# Fitting a nanobody to the polar loops of an L,D-transpeptidase

A site made mostly of charged and polar loops poses a chemical problem: its groups already have good partners in water, and a binder must replace whichever ones it displaces. Here such a site belongs to an L,D-TPase catalytic domain-containing protein from Bacteroidota, and the binder is a nanobody.

Target sequence: MLQRTLIPAILLWCSFSACNSNSTEDRQPPDYIPPQCTQLLWVQVLHPSDTVGQLVCFERMDAEWHSKDTFRVSIGRNGLAAAEGSQQQLTLKSVKQEGDGCSPAGLFPLLFVFGYAPSIATQMEYRTMQEDDICVDDLFSADYNQHVSALASRNNSHEKMRRKDEQYKLGIWVGYNAEPVVPGNGSCIFLHIWKKENAPTSGCTAMAEEDMMTILQWLDKDAHPYLLQTTP

Starting nanobody: QVQLVETGGGLVQPGGSLKLSCAASGSIDENFIFGWYRQAPGKQRELVATMVSEVTLYSEDSVKGRFTISRDNAKNTVYLQMNSLKPEDTAVYYCNAHGKGPSDDDYWGQGTQVTVSS

Backbone model:
């Protein structure tokens, strides 16, 4: 009876195949990506409260997007919040603010690569982080959400860009809340190396070191790369 | 190691006020971000307020203007001043301290009950 009914087995297999046919790698980037952008990092998070997701690398050739590598990433410990003015504000309940523990949902340029080494092989602008390099998160400082020297900045709160650990050993400065800077909307958003697999952040997006190196070898400032962070 | 102990919860009428305290023990410095969270019956824990520094504060929109987070560094104590309380503010309130940036330091208190009933 069981081995004589091929139709039930085919139906079960088709049901499983239909459930497996929609992966995040198959989605196409939205139409609002600037036309000069030909490299996109698309972080896809299943639910707004999730702290893990997938980063899919996309390359646009002849007006068509082609997916490349996919990496696991972690995000803010409180999930995603929509960047003010973003498309994601139409579907997400929370709007990102300083100290909320959320990663910003939206579309942001990738500005420059940073790290501890004096130089790295990259087609992006590279900045070496020294002991006095900081990102200011004091919303009353004139240097809020900027890379500055601690010796030249007045502020009561900041992140040190050269840490005792290796989490900022390689990273990418994300252009969130950068032009213009709105005090209180959030600051110091990077792609960086996680402390450990899936460890959530305070708002950055983090990944394995080998995955970061793969991305940095690929990124090109002349491709005008962007980060897109969304839910489905 | 850090330990957090919340006090100041209780029963209060709508429109009333409460001040929650979170006493921190152990090595607490300027590199910790303090926050208050709450969990109502049958709901997920939600962020209420955080303090990145004495001058950089966040409050959830539903409590903005009514709740104020503050800190007394000399006492290693963080406060949540709760004014104009509403029945929907009824929850267990938790103190949290976590390290600035990508840190594994993540400490929670046991919680204190706040009940707002008419």
């Amino acid at each position: 009876m069981l081995q004589r009914t091929l139709i039930p087995a085919i139906l079960l297999w088709c049901s499983f195949s239909a459930c497996n046919s929609n992966s995040t790698e198959d989605r196409q980037p939205p139409d609002y990506i600037p036309p000069q952008c030909t490299q996109l990092l698309w972080v896809q998070v299943l639910h707004p409260s999730d702290t893990v997701g997938q980063l899919v690398c996309f390359e646009r050739m002849d007006a068509e997007w082609h997916s490349k590598d996919t990496f696991r990433v972690s995000i803010g410990r409180n999930g995603l919040a929509a960047a003010e003015g973003s498309q994601q504000q139409l579907t997400l309940k929370s709007v990102k603010q300083e100290g909320d523990g959320c990663s910003p949902a939206g579309l942001f340029p990738l500005l420059f690569v940073f790290g501890y080494a004096p130089s790295i092989a990259t087609q992006m602008e590279y900045r070496t982080m020294q002991e006095d390099d900081i990102c200011v998160d004091d919303l009353f400082s004139a240097d809020y959400n900027q890379h500055v020297s601690a010796l030249a900045s007045r502020n009561n709160s900041h992140e040190k860009m050269r840490r005792k650990d290796e989490q900022y050993k390689l990273g990418i400065w994300v252009g969130y809340n950068a032009e213009p800077v709105v005090p209180g909307n959030g600051s110091c958003i990077f792609l960086h190396i996680w402390k450990k697999e899936n460890a959530p952040t305070s708002g950055c997006t983090a990944m394995a070191e080998e995955d970061m190196m793969t991305i940095l070898q690929w990124l090109d400032k002349d491709a005008h790369p962007y980060l897109l962070q969304t839910t489905p | 190691q850090v330990q957090l102990v919340e006090t100041g919860g209780g029963l209060v009428q709508p429109g009333g006020s409460l001040k929650l305290s979170c006493a921190a023990s152990g090595s607490i410095d300027e590199n910790f971000i303090f926050g208050w969270y709450r969990q109502a019956p049958g709901k997920q824990r939600e962020l209420v307020a955080t303090m990145v520094s004495e001058v950089t504060l966040y409050s959830e929109d539903s409590v903005k203007g009514r709740f104020t987070i503050s800190r007394d560094n000399a006492k290693n104590t963080v406060y949540l001043q709760m004014n104009s309380l509403k029945p929907e503010d009824t929850a267990v309130y938790y103190c949290n301290a976590h390290g600035k940036g990508p840190s594994d330091d993540d400490y929670w208190g046991q919680g204190t009950q706040v009940t707002v009933s008419s």

Numbering runs sequentially along each chain, with no antibody scheme. Every structure and outcome below is computed, with no laboratory measurement behind it. Each candidate is compared with the parent sequence, the best design up to that point.

## 1. What happens when CDR2 gives up a hydroxyl?

With T50G, the modelled interface deteriorates. The nanobody's Thr50 hydrogen-bonds to the backbone of the target's Gly99, and glycine has no side chain to do this. The candidate cannot be placed reliably, which suggests that the threonine helps anchor CDR2.

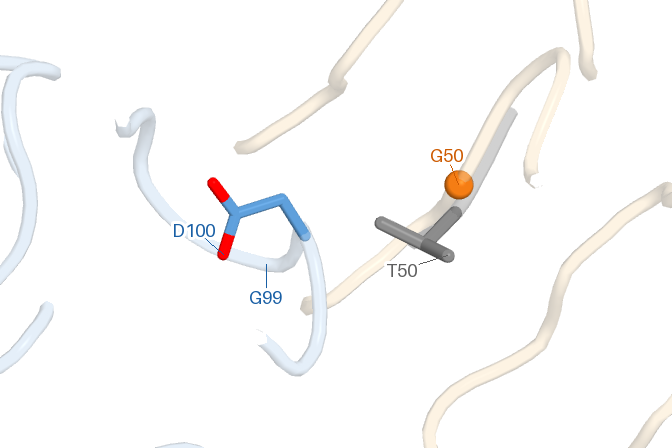
T50G beside the target's Gly99 and Asp100, with the old side chain in gray, the new in orange and target residues in blue. The close-ups each come from a single predicted structure, whose polar contacts are dashed; the description keeps to bonds found in a majority of the models.

## 2. Can an amide stand in for an acid?

D106N makes the modelled interface deteriorate. Asp106, in the nanobody's CDR3, forms a salt bridge with the target's Arg77. Asparagine keeps the shape but drops the charge, and the binding pose becomes uncertain, so the charge probably matters.

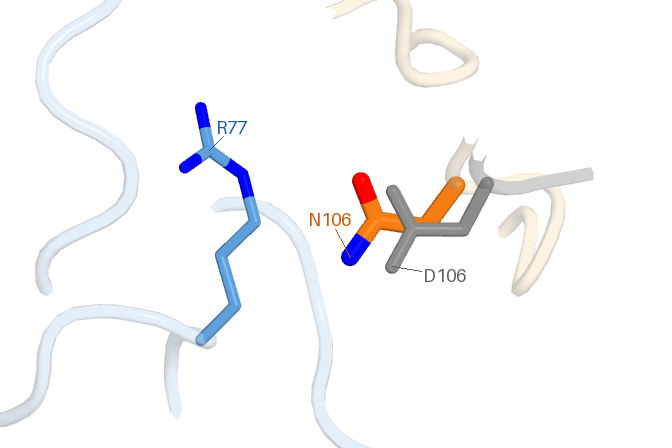
D106N next to the target's Arg77.

## 3. How does threonine fare at position 101?

Under G101T, the modelled interface deteriorates. The backbone of Gly101, in CDR3, hydrogen-bonds to the target's Ser202. A branched side chain may crowd this spot or restrict the loop's bend, though the predicted pose is too doubtful to tell.

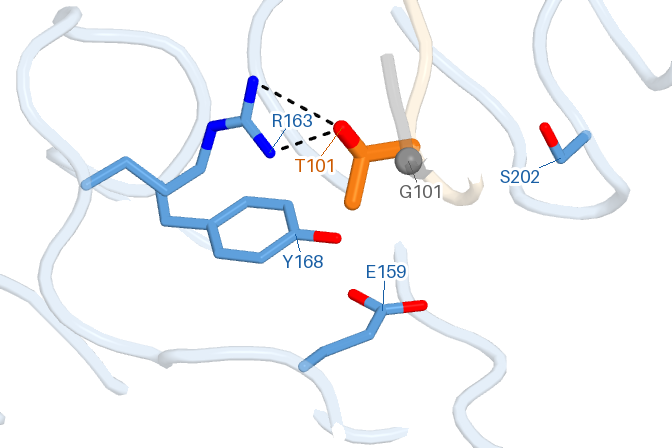
G101T among the target's Glu159, Arg163, Tyr168 and Ser202.

## 4. What if several polar contacts in CDR3 change together?

N96L, P102T and D106H arrive together, and the modelled interface deteriorates, leaving no dependable pose. In the parent sequence, Asn96 and Asp106 both engage the target's Arg77, while Pro102 rests against Arg163, Gln167, Tyr168 and His192, hydrogen-bonding to the first two through its backbone. Stripping Arg77 of both polar partners is a plausible cause, but no substitution is isolated.

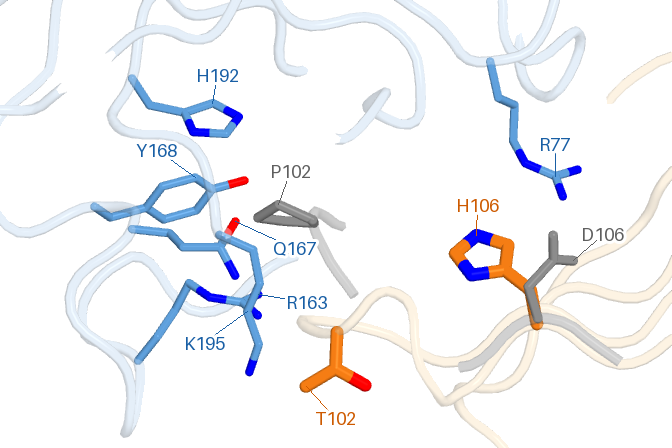
P102T and D106H laid onto the parent's pose, near the target's Arg77, Arg163, Gln167 and Tyr168.

## 5. How does a less acidic CDR3 pair with a longer CDR2 side chain?

Combining T56M, D104V and D106G causes the modelled interface to deteriorate. Originally, the nanobody's Thr56 touches the target's Leu139, Asp104 lies against Lys195, and Asp106 pairs with Arg77. The new pose is unreliable. Losing the salt bridge could be enough, as candidate 2 suggests, so the other substitutions cannot be judged.

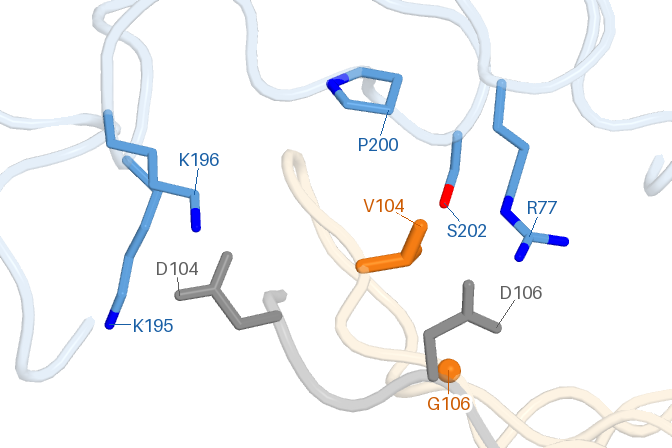
D104V and D106G laid onto the parent's pose, near the target's Arg77, Lys195 and Lys196.

## 6. What does glycine do at the edge of CDR2?

The modelled interface deteriorates with S59G. The nanobody's Ser59 only grazes the target's Gln97, yet without it the placement becomes uncertain. The contacts do not explain this, though glycine might loosen the backbone beside Tyr58.

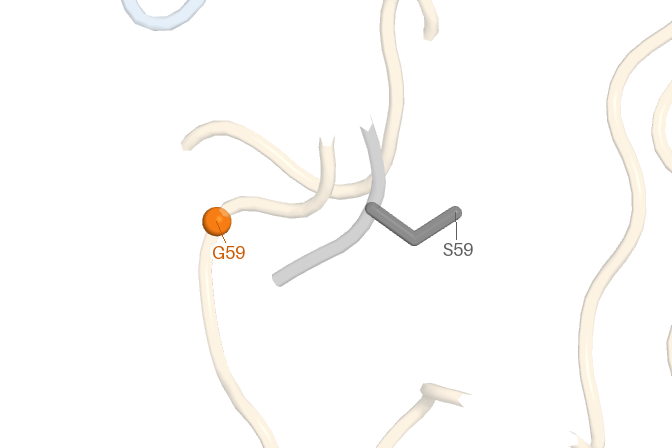
S59G laid onto the parent's pose, with no target residue close enough to draw.

## 7. What comes of a new ring and a freer backbone?

With E54D, H98F and P102G, the modelled interface improves greatly. Where the nanobody's His98 met Arg77, Phe98 also reaches the target's Thr201 and Ser202; a nonpolar ring may suit the flat face of arginine and the methyl of threonine. Gly102 gives up proline's contacts, merely brushing Arg163 and Gln167, while CDR2 position 54 has no steady partner either way.

Elsewhere, the nanobody's Lys100 gains a backbone hydrogen bond to Arg163, and Tyr58 meets the target's Gly99. Credit cannot be divided among the substitutions, and all three enter the parent sequence.

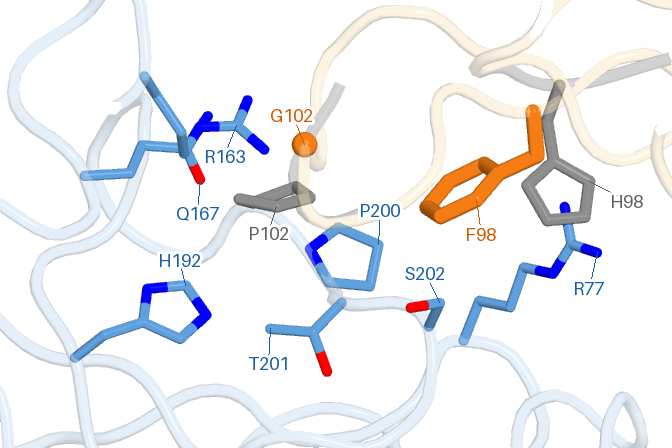
P102G and H98F with the target's Arg77, Arg163, Gln167, Thr201 and Ser202.

## 8. Can serine, leucine and asparagine fill these places?

T50S, F98L and G101N make the modelled interface deteriorate sharply, and no trustworthy pose emerges. Serine keeps the hydroxyl that Thr50 offers the target's Gly99 but loses a methyl. Leucine replaces the ring lying against Arg77, Thr201 and Ser202, and asparagine adds bulk where Gly101 skims several target residues. Any of these could contribute.

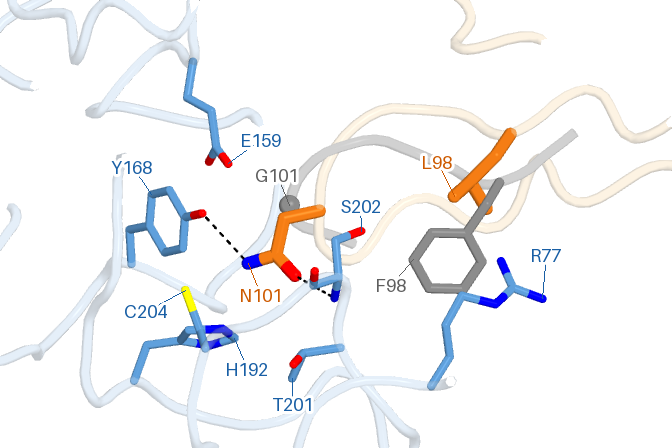
G101N and F98L near the target's Arg77, Glu159, Tyr168, Thr201 and Ser202.

## 9. How does a positive charge sit at position 103?

S103R brings a steep deterioration in the modelled interface. Ser103, in CDR3, lightly touches the target's Gln167, Lys195, Ala199 and Pro200, whereas arginine finds no steady partner. The effect reaches CDR2: Thr50, Leu57 and Tyr58 all lose the target's Gly99, and Leu57 meets Leu139 instead. The long side chain may not fit, shifting the whole nanobody.

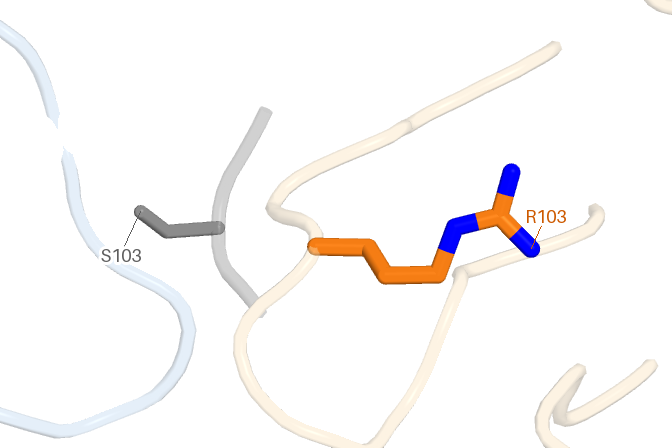
S103R, with the earlier binder laid onto the new pose and no target residue close enough to draw.

## 10. What if position 104 has no side chain?

The modelled interface improves with D104G. The nanobody's Asp104 by now only grazes the target's Lys195, and glycine does the same. The gains appear next door, where the backbones of Gly102 and Ser103 hydrogen-bond to the target's Tyr168 and Gln167, respectively. Added flexibility probably lets CDR3 settle, and the parent sequence keeps Gly104.

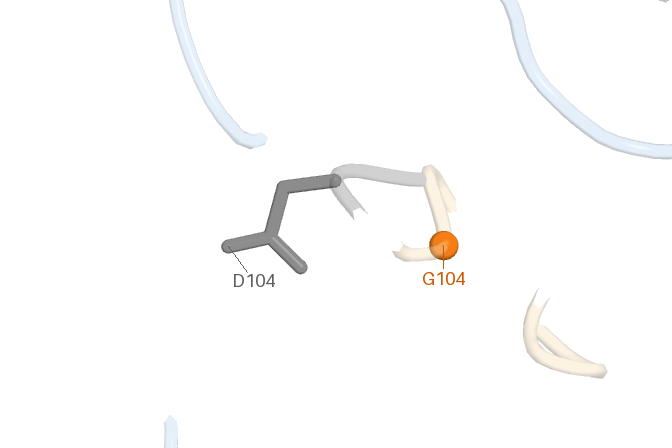
D104G, with the earlier binder laid onto the new pose and no target residue close enough to draw.

## 11. How does a negative charge sit at position 103?

With S103E, the modelled interface deteriorates sharply. The nanobody's Ser103 now hydrogen-bonds to the target's Gln167 and to the backbone of Ala199. Glutamate exchanges these for a backbone hydrogen bond to Lys195, and Gly102 loses its bond to Tyr168. Since both charges fare badly here, size is the likelier problem.

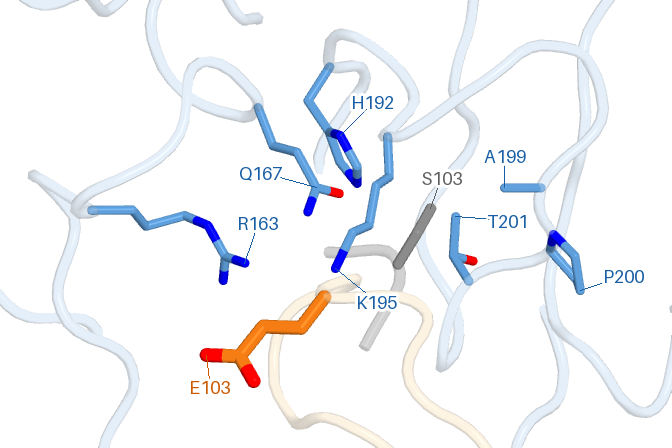
S103E near the target's Gln167, Lys195, Ala199 and Pro200.

## 12. What does a ring do at position 101?

G101H leads to a large deterioration in the modelled interface. The nanobody's Gly101 makes only glancing contacts, while histidine leans on the target's Glu159 and forms a backbone hydrogen bond to Arg163. However, neighboring Lys100 loses its hydrogen bond to the backbone of the target's His158. The added bulk seems to disturb more than it supplies.

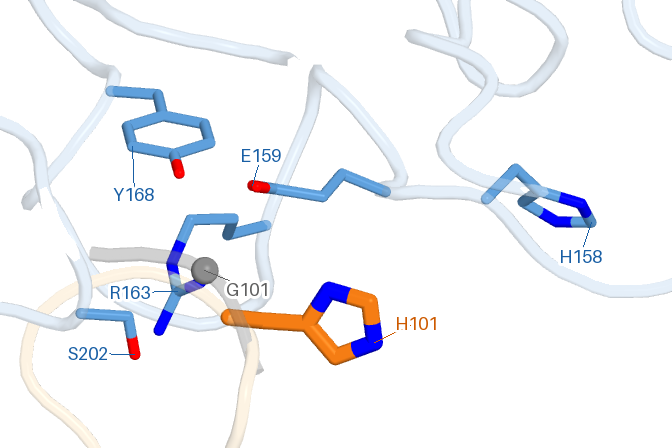
G101H among the target's His158, Glu159, Arg163, Tyr168 and Ser202.

## 13. What happens when the CDR3 backbone stiffens?

Given G99P, the modelled interface improves. The nanobody's Gly99 has no steady target contact, and proline only brushes Ser202. Around it, Phe98 reaches the target's Pro200, Ser103 meets Trp194, and Gly104 forms a backbone-to-backbone hydrogen bond with Pro200, although framework Tyr37 loses its bond to Arg77. Proline plausibly holds the loop in a useful shape, and it joins the parent sequence.

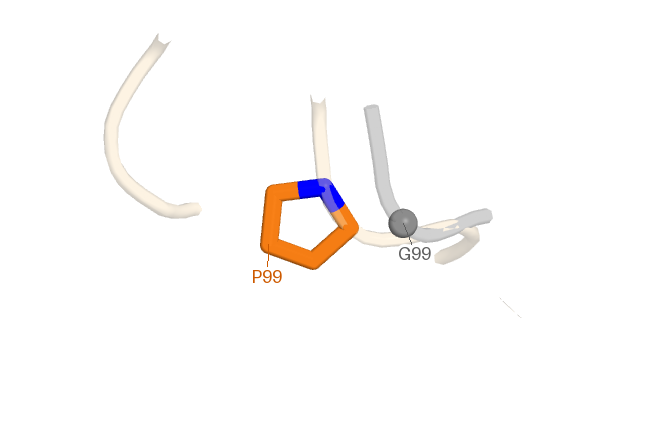
G99P, with no target residue close enough to draw.

## 14. How does histidine at 101 behave in the stiffened loop?

When G101H is added to this parent sequence, the modelled interface deteriorates. Gly101's backbone hydrogen bond to the target's Arg163 gives way to a histidine hydrogen bond with Asp137 and contact with Glu159. The nanobody's Pro99 and Lys100 gain backbone bonds to Ser202, and Ser103 meets Lys195.

Against that, Lys100 again loses the His158 backbone, Gly102 loses Tyr168, and Tyr58 leaves the target's Gly99. As with threonine, a side chain here appears to upset the loop's fit.

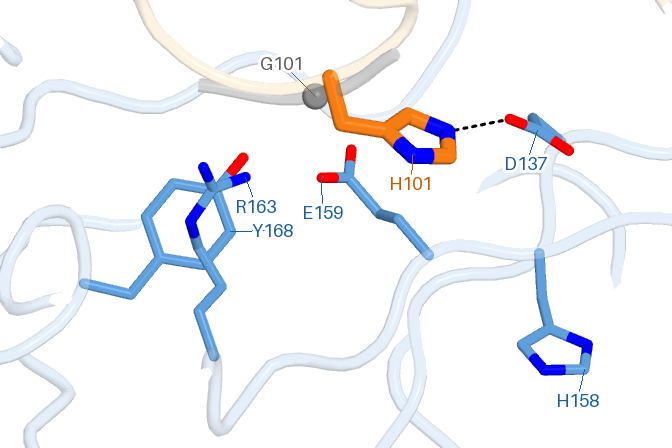
G101H near the target's Asp137, His158, Glu159, Arg163 and Tyr168.

## What this target wants

The best design is candidate 13, carrying E54D, H98F, G99P, P102G and D104G. Its modelled interface is far better than the starting one and is confidently predicted.

Final nanobody: QVQLVETGGGLVQPGGSLKLSCAASGSIDENFIFGWYRQAPGKQRELVATMVSDVTLYSEDSVKGRFTISRDNAKNTVYLQMNSLKPEDTAVYYCNAFPKGGSGDDYWGQGTQVTVSS

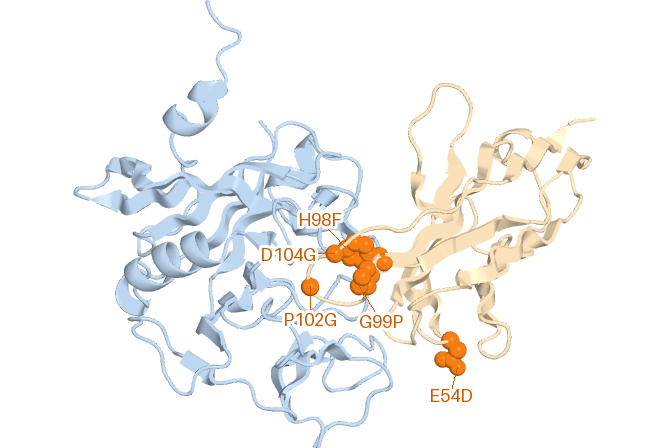
The final complex, with the target in pale blue, the nanobody in pale orange and side chains that differ from the start as orange spheres.

The predictions favor surrounding the target's Arg77 with an acid at nanobody position 106, a hydrogen-bonding Asn96 and an aromatic Phe98, whose ring also covers Pro200, Thr201 and Ser202. Two more salt bridges, not tested by substitution, join the nanobody's Lys100 to Asp137 and Asp105 to Lys196.

Within CDR3, they favor proline at 99 and very small residues from 101 to 104. This Gly-Gly-Ser-Gly stretch hydrogen-bonds, largely through its backbone, to the target's Arg163, Tyr168, Gln167 and Pro200. In CDR2, Thr50 supplies a hydroxyl to the target's Gly99 backbone, while Leu57, Tyr58 and framework Leu47 cover the Gln97 to Asp100 loop. Framework Tyr37 bonds to the target's Asn78.

The changes to avoid, by these predictions, are adding a side chain at 101, placing a long charged residue at 103, removing the charge at 106, and putting glycine at 50 or 59.